Scientist: The binder covers a patch of small ribosomal subunit protein uS9, from Planctomycetia, made of two helical stretches and nearby loops.

The target sequence is MVAPKKDTLTGEALGTGRRKTSVARVRVRAGSGKVTINGRDLLHYFPRIEDQRNVLDALDLTGQREAVDVNIRVAGGGLTGQSGACKMGLARALISHNGELFGPLRDNNFLTRDSRMKERKKYGLRGARRGVQFSKR

The starting minibinder is SMDARIREIVERSQAVGQRLLRNGRAARTPRKKHSVIVVARNNIAVLEKFEPKARSPRILRMVRRLLRFLRRLIRALQ

Modelled complex:
């Protein structure tokens, strides 16, 4: 379903995500885990844990957090809508980067907009709470 | 410090591992089993990259325990 998109000049994998009025344009390349949003560090751009998780969960699930660098340009809407747009765009960019990731990302609902249903239905399948993100936790 | 970084990596991969266990138990088709295996392999690769860099015996034990878990999960799904 998701067609791979690469920048012909840089080779970076591309993905666009939308949520409400927010649009995120995501670039992924091989790297060491740097995540930049609108020129700022992820933790600085999204101070809320839930919004940070929207960006980091796909990277953690797929094992790519330590293997890629991510650059996002996002605009429109509020921070919550923007983080949702980033989640979708990153999932698409990761699939463009490595097509094997389509199944895992689809099966864990990174390609769907209904995060409320995902959290309720999938509680036993996944800890999407704060403790999963940075501590075991 | 490197051990602190590895501890964070292990903690993230432990959380993923719990999800993989649940998804693997629910996987009824080869396609879904393969999706779980792909994620497990990717996490194993990260852990293997950082394992030789662990200095603390406690951190090294956490890495090795998680590697054994993920490898067993893959074997169970194949």
């Amino acid at each position: 379903m998701v067609a791979p998109k690469k920048d012909t000049l840089t080779g970076e994998a591309l993905g666009t995500g939308r949520r409400k009025t927010s649009v995120a344009r995501v670039r992924v390349r091989a790297g060491s885990g740097k995540v930049t949003i609108n020129g700022r560090d992820l933790l600085h751009y999204f101070p809320r844990i839930e919004d940070q998780r929207n960006v980091l969960d796909a990277l953690d699930l797929t094992g790519q957090r330590e293997a890629v660098d991510v650059n996002i340009r996002v605009a429109g809407g509020g921070l919550t809508g923007q983080s949702g747009a980033c989640k979708m765009g990153l999932a698409r960019a990761l699939i463009s980067h490595n097509g094997e990731l389509f199944g895992p990302l689809r099966d864990n609902n990174f390609l769907t907009r209904d995060s409320r249903m995902k959290e309720r239905k999938k509680y036993g399948l996944r800890g999407a709470r704060r403790g999963v993100q940075f501590s075991k936790r | 410090s490197m051990d602190a970084r590895i501890r964070e990596i292990v903690e993230r991969s432990q959380a993923v591992g719990q999800r993989l266990l649940r998804n693997g138990r629910a996987a009824r088709t080869p396609r879904k089993k393969h999706s779980v295996i792909v994620v497990a392999r990717n996490n194993i690769a990260v852990l293997e990259k950082f394992e030789p860099k662990a200095r603390s015996p406690r951190i090294l034990r956490m890495v090795r325990r998680l590697l054994r878990f993920l490898r067993r999960l893959i074997r169970a799904l194949q």

How do they meet?

Colleague: The binder's first helix lies along target Asp60, Leu61, Arg65 and Glu66, while its second reaches across Thr62, Glu100, Pro104 and Asp107. All structures and outcomes here are computed, with no affinity measured.

Scientist: What happens with binder glutamate 11 to leucine and valine 16 to alanine?

Colleague: Predicted affinity increases, making this the parent sequence. Position 11 has no steady contact either way, and Ala16 gives up valine's contact with target Leu61. Binder Val39 and Asn42 gain packing against target Thr62 and Gly63 respectively, but salt bridges to Asp60 and Asp107 disappear. The contacts don't clearly explain the gain.

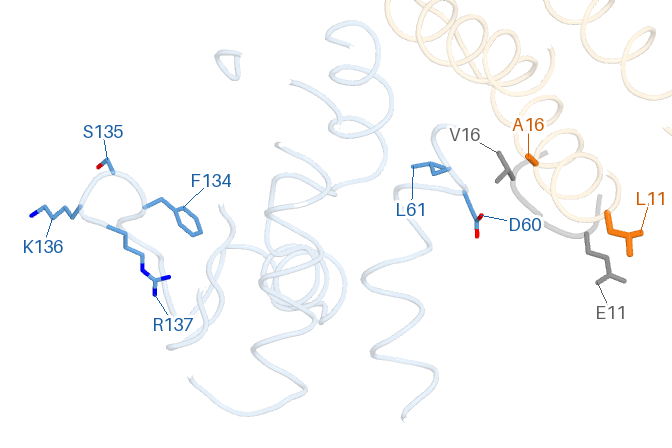
Valine 16 to alanine and glutamate 11 to leucine, with old side chains gray, new ones orange, and target residues including Asp60 and Leu61 blue. Dashes in these pictures mark polar contacts in a single prediction; the text goes by what most predictions agree on, which may be fewer bonds.

Scientist: And arginine 5 to glutamine, isoleucine 9 to tyrosine and arginine 12 to tyrosine?

Colleague: They are predicted to weaken binding greatly, leaving no reliable placement. In the parent, both arginines form salt bridges with target Glu66, and Ile9 rests against it. Removing both positive charges may be costly.

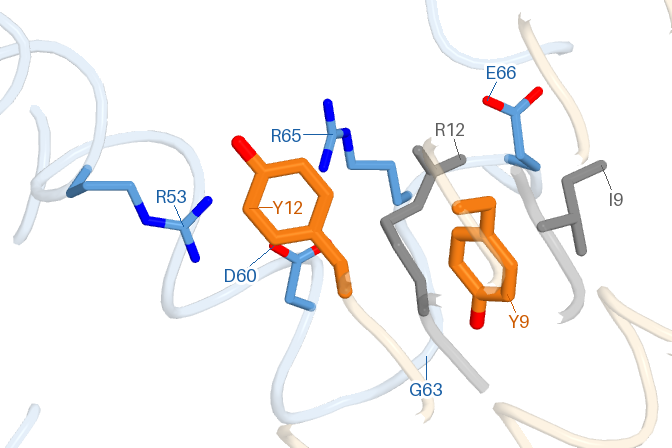
Arginine 12 and isoleucine 9 to tyrosine, near target Asp60, Arg65 and Glu66.

Scientist: What about isoleucine 9 to leucine with arginine 19 to tryptophan?

Colleague: Predicted affinity falls sharply. Ile9 normally contacts target Glu66, and Arg19 lies against Leu61. The replacements' shapes may fit poorly, but with the binding mode uncertain, neither can be singled out.

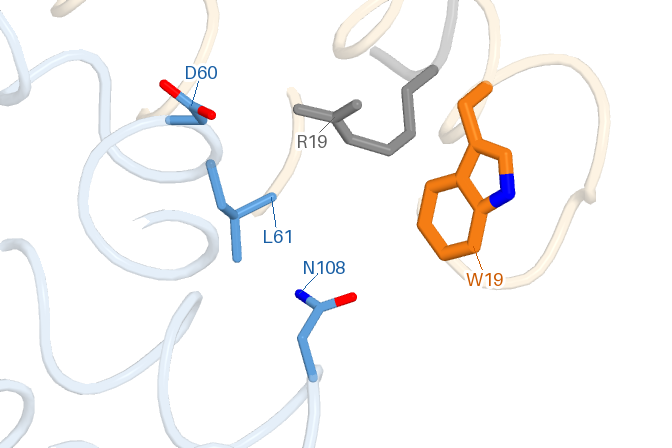
Arginine 19 to tryptophan, near target Asp60, Leu61 and Asn108.

Scientist: On the second helix, valine 39 to tyrosine, asparagine 42 to threonine and phenylalanine 50 to histidine?

Colleague: This candidate is predicted to be strongly deleterious and has no dependable pose. The parent's Val39 nestles against target Thr62 and Pro104, Asn42 hydrogen-bonds to Thr62's backbone, and Phe50 makes no lasting contact. Tyrosine may be too bulky, or threonine too short.

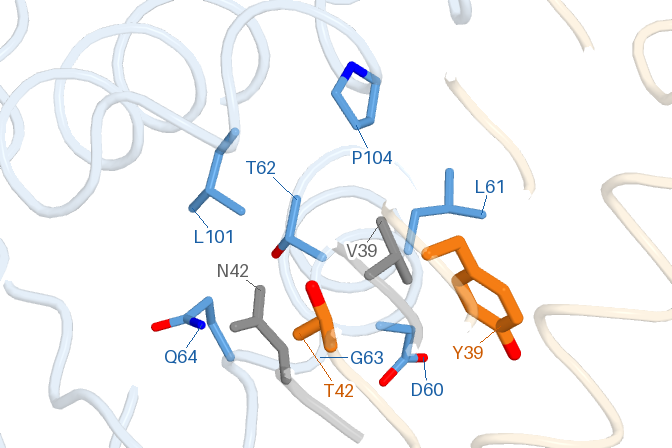
Asparagine 42 to threonine and valine 39 to tyrosine, near target Thr62, Gly63 and Pro104.

Scientist: Valine 46 to arginine alone?

Colleague: Predicted affinity decreases. Arg46 keeps valine's packing against target Glu66 and adds a salt bridge to it. Other contacts shift: binder Arg31 gains a bridge to target Asp107, while Ser35 loses its hydrogen bond there and Arg5 loses its bridge to Glu66. The new charge pairs apparently don't compensate for the rearrangement.

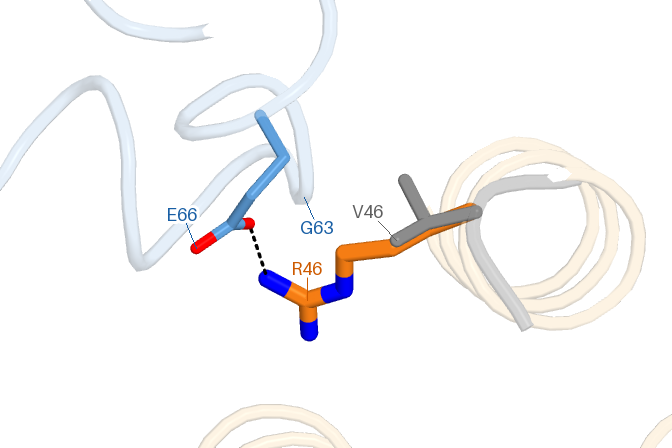
Valine 46 to arginine, beside target Gly63 and Glu66.

Scientist: How about arginine 5 to asparagine, arginine 12 to glutamate and arginine 19 to glutamine?

Colleague: Binding is predicted to be much weaker, with no trustworthy arrangement. The substitutions remove the arginines that pair with target Glu66 and the one against Leu61. Glu12 could also be repelled by this acidic stretch.

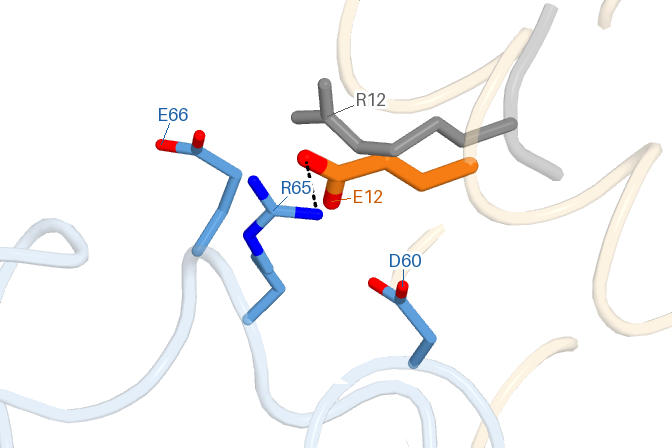
Arginine 12 to glutamate, near target Asp60, Arg65 and Glu66.

Scientist: Histidine 34 and serine 35, both to tyrosine?

Colleague: The pair is predicted to be highly deleterious. In the parent, His34 only grazes target Glu100, whereas Ser35 sits against Pro104 and hydrogen-bonds to Asp107. Large rings may crowd that spot, though the modelled complex is too uncertain to tell.

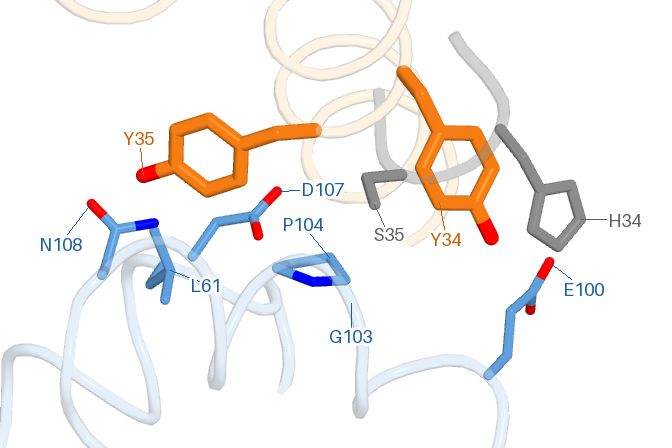
Serine 35 and histidine 34 to tyrosine, near target Glu100, Pro104 and Asp107.

Scientist: Arginine 5 to histidine, arginine 19 to leucine and arginine 31 to methionine?

Colleague: Predicted affinity drops steeply, and no clear pose emerges. Removing Arg31 might relieve repulsion from target Arg106. Any relief seems outweighed, perhaps by losing Arg5, which bonds to target Glu66 and Ser32's backbone, or Arg19 against Leu61.

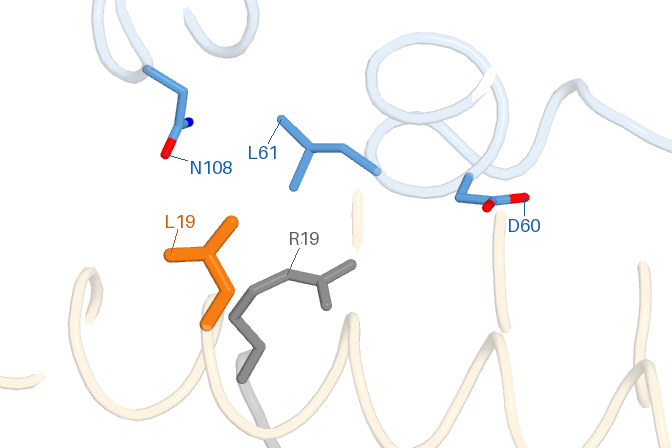
Arginine 19 to leucine, near target Asp60, Leu61 and Asn108.

Scientist: What does serine 35 to arginine do by itself?

Colleague: It is predicted to weaken binding severely, leaving the binder without a credible placement. Arginine could in principle pair with target Asp107, but serine's snug position against Pro104 probably leaves too little room. That would fit the tyrosine candidate too.

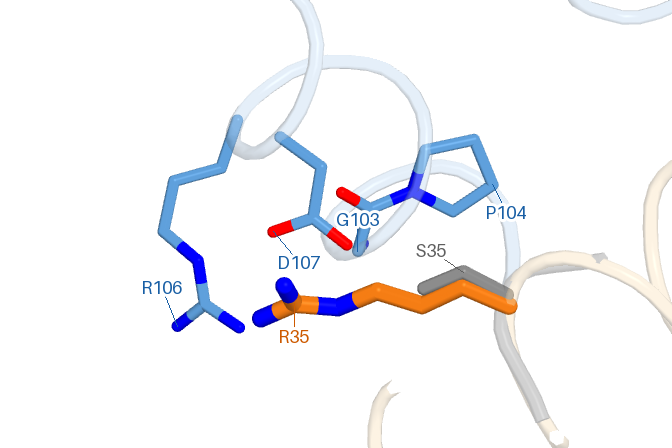
Serine 35 to arginine, laid onto the parent's pose near target Pro104, Arg106 and Asp107.

Scientist: Arginine 5 to asparagine, isoleucine 9 to threonine and lysine 49 to arginine?

Colleague: A large decrease in affinity is predicted, with an unresolved binding mode. The parent's Lys49 merely brushes target Gly31 and Glu66. Shorter, polar residues at 5 and 9 might forfeit the salt bridge and packing at Glu66, but their effects aren't separable.

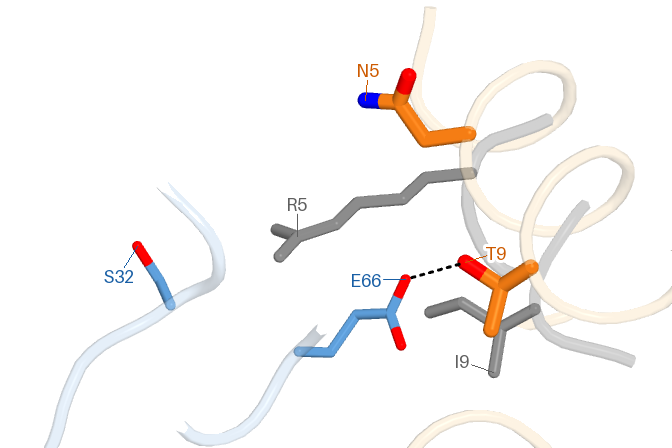
Arginine 5 to asparagine and isoleucine 9 to threonine, near target Ser32 and Glu66.

Scientist: Valine 38 to arginine, asparagine 43 to arginine and lysine 49 to asparagine?

Colleague: Together they are predicted to be very deleterious, and the pose becomes unreliable. Val38 normally leans on target Glu100, while Asn43 skims Gly63 and Lys49 is marginal. Long arginines may be hard to accommodate here.

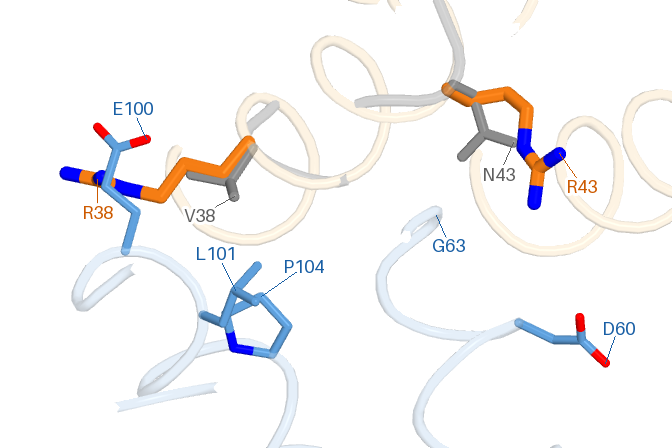
Valine 38 and asparagine 43 to arginine, laid onto the parent's pose near target Gly63, Glu100 and Pro104.

Scientist: Arginine 12 to glutamine with serine 35 to aspartate?

Colleague: Predicted affinity is far lower, with no convincing complex. Glutamine cannot make Arg12's salt bridge to target Glu66, and aspartate puts a negative charge where serine bonds to Asp107. Either could be responsible.

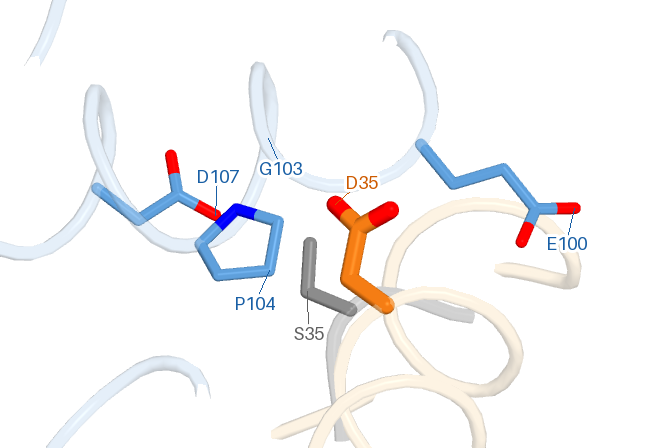
Serine 35 to aspartate, near target Glu100, Pro104 and Asp107.

Scientist: And serine 13 to lysine?

Colleague: It is predicted to strengthen binding greatly, and becomes the parent sequence. Serine makes no steady contact, but lysine reaches target Glu66 and forms a salt bridge. Binder Arg5 loses its own bridge there, while Lys49 gains hydrogen bonds to the backbones of target Gly31 and Glu66. Compared with Arg46, this suggests that where the charge comes from matters.

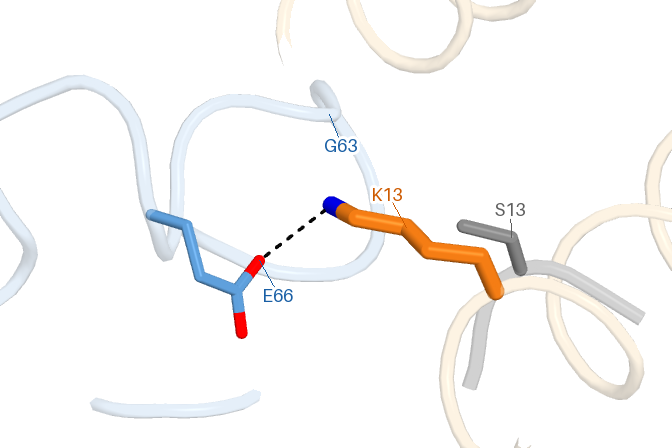
Serine 13 to lysine, beside target Gly63 and Glu66.

Scientist: Glutamine 14 to glutamate, asparagine 23 to glutamine and asparagine 43 to glutamate?

Colleague: This candidate is predicted to be beneficial and takes over as the parent sequence. Position 14 remains without steady contact. The longer Gln23 hydrogen-bonds to target Asn108, which the parent's asparagine doesn't, and Glu43 settles more fully against Gly63. Binder Arg19 gains a hydrogen bond to target Asp60's backbone, while Lys49 loses its bond to Gly31. Extra reach may help, but no substitution earns individual credit.

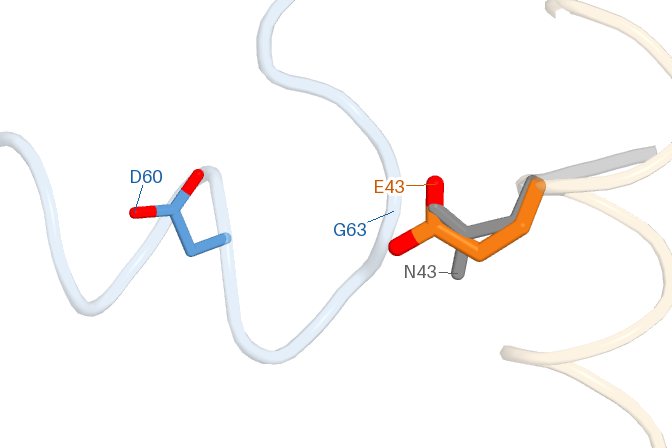
Asparagine 43 to glutamate, near target Asp60 and Gly63.

Scientist: Alanine 15 to methionine with arginine 19 to isoleucine?

Colleague: Predicted affinity goes down. Position 15 has no stable target contact before or after. Ile19 still touches target Leu61 but cannot make arginine's hydrogen bond to Asp60's backbone, a plausible cause of the decline.

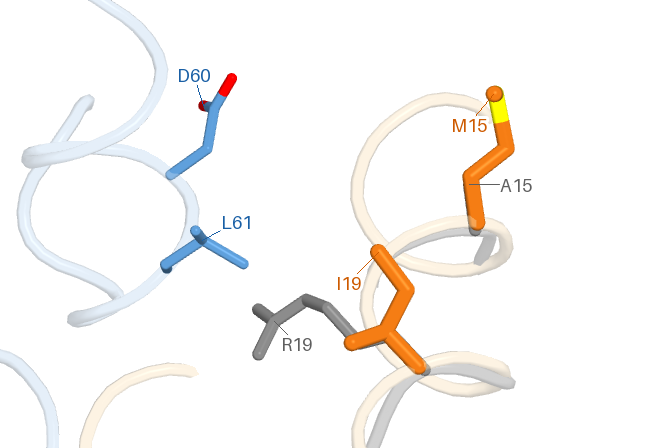
Arginine 19 to isoleucine and alanine 15 to methionine, near target Asp60 and Leu61.

Scientist: Arginine 19 to isoleucine, arginine 31 to serine and glutamate 43 to leucine?

Colleague: These are predicted to weaken binding substantially. Ile19 again keeps the contact with target Leu61 and loses the bond to Asp60. Ser31 hardly reaches target Arg106, which arginine lies against despite their like charges, and Leu43 retains the Gly63 contact. Lost packing at 31 may add to the cost.

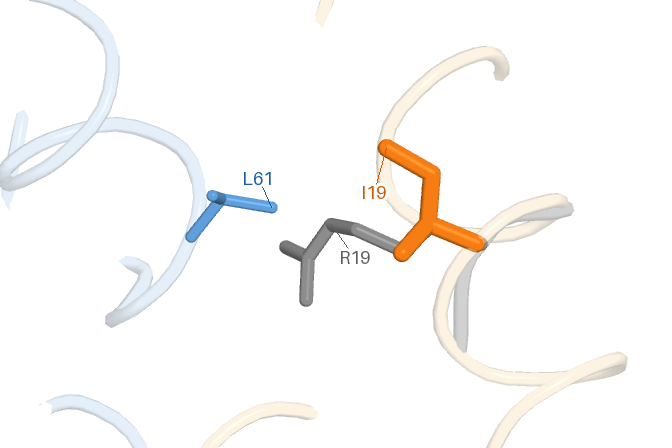
Arginine 19 to isoleucine beside target Leu61, with the parent laid onto the new pose.

Scientist: Which design comes out best overall?

Colleague: The one carrying Leu11, Lys13, Glu14, Ala16, Gln23 and Glu43. Its interface is confidently modelled, and its predicted affinity is far above the starting design's.

Its sequence is SMDARIREIVLRKEAAGQRLLRQGRAARTPRKKHSVIVVARNEIAVLEKFEPKARSPRILRMVRRLLRFLRRLIRALQ

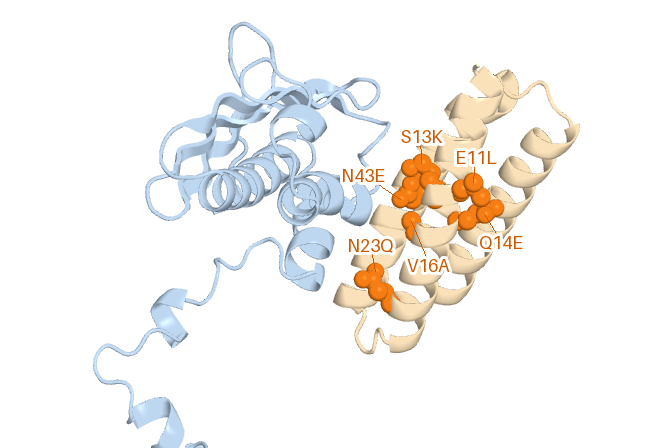
The whole final complex, with the target pale blue, the binder pale orange and side chains that differ from the start as orange spheres.

Scientist: So what does this target want from a binder?

Colleague: The predictions favor positive charge reaching target Glu66 from the first helix, through binder Arg12 and especially Lys13, with Ile9 and Val46 packed alongside. They favor hydrogen bonds from binder Arg5, Arg19 and Asn42 to the backbones of target Ser32, Asp60 and Thr62, and from Gln23 to Asn108. Around target Pro104, they favor small side chains: binder Ser35, bonding to Asp107, and the nonpolar Val38 and Val39.

They disfavor arginine at binder positions 35 and 46. More tentatively, since those substitutions come in groups, avoid bulk at 38 and 39, negative charge at 12 or 35, and replacing the first helix's interface arginines.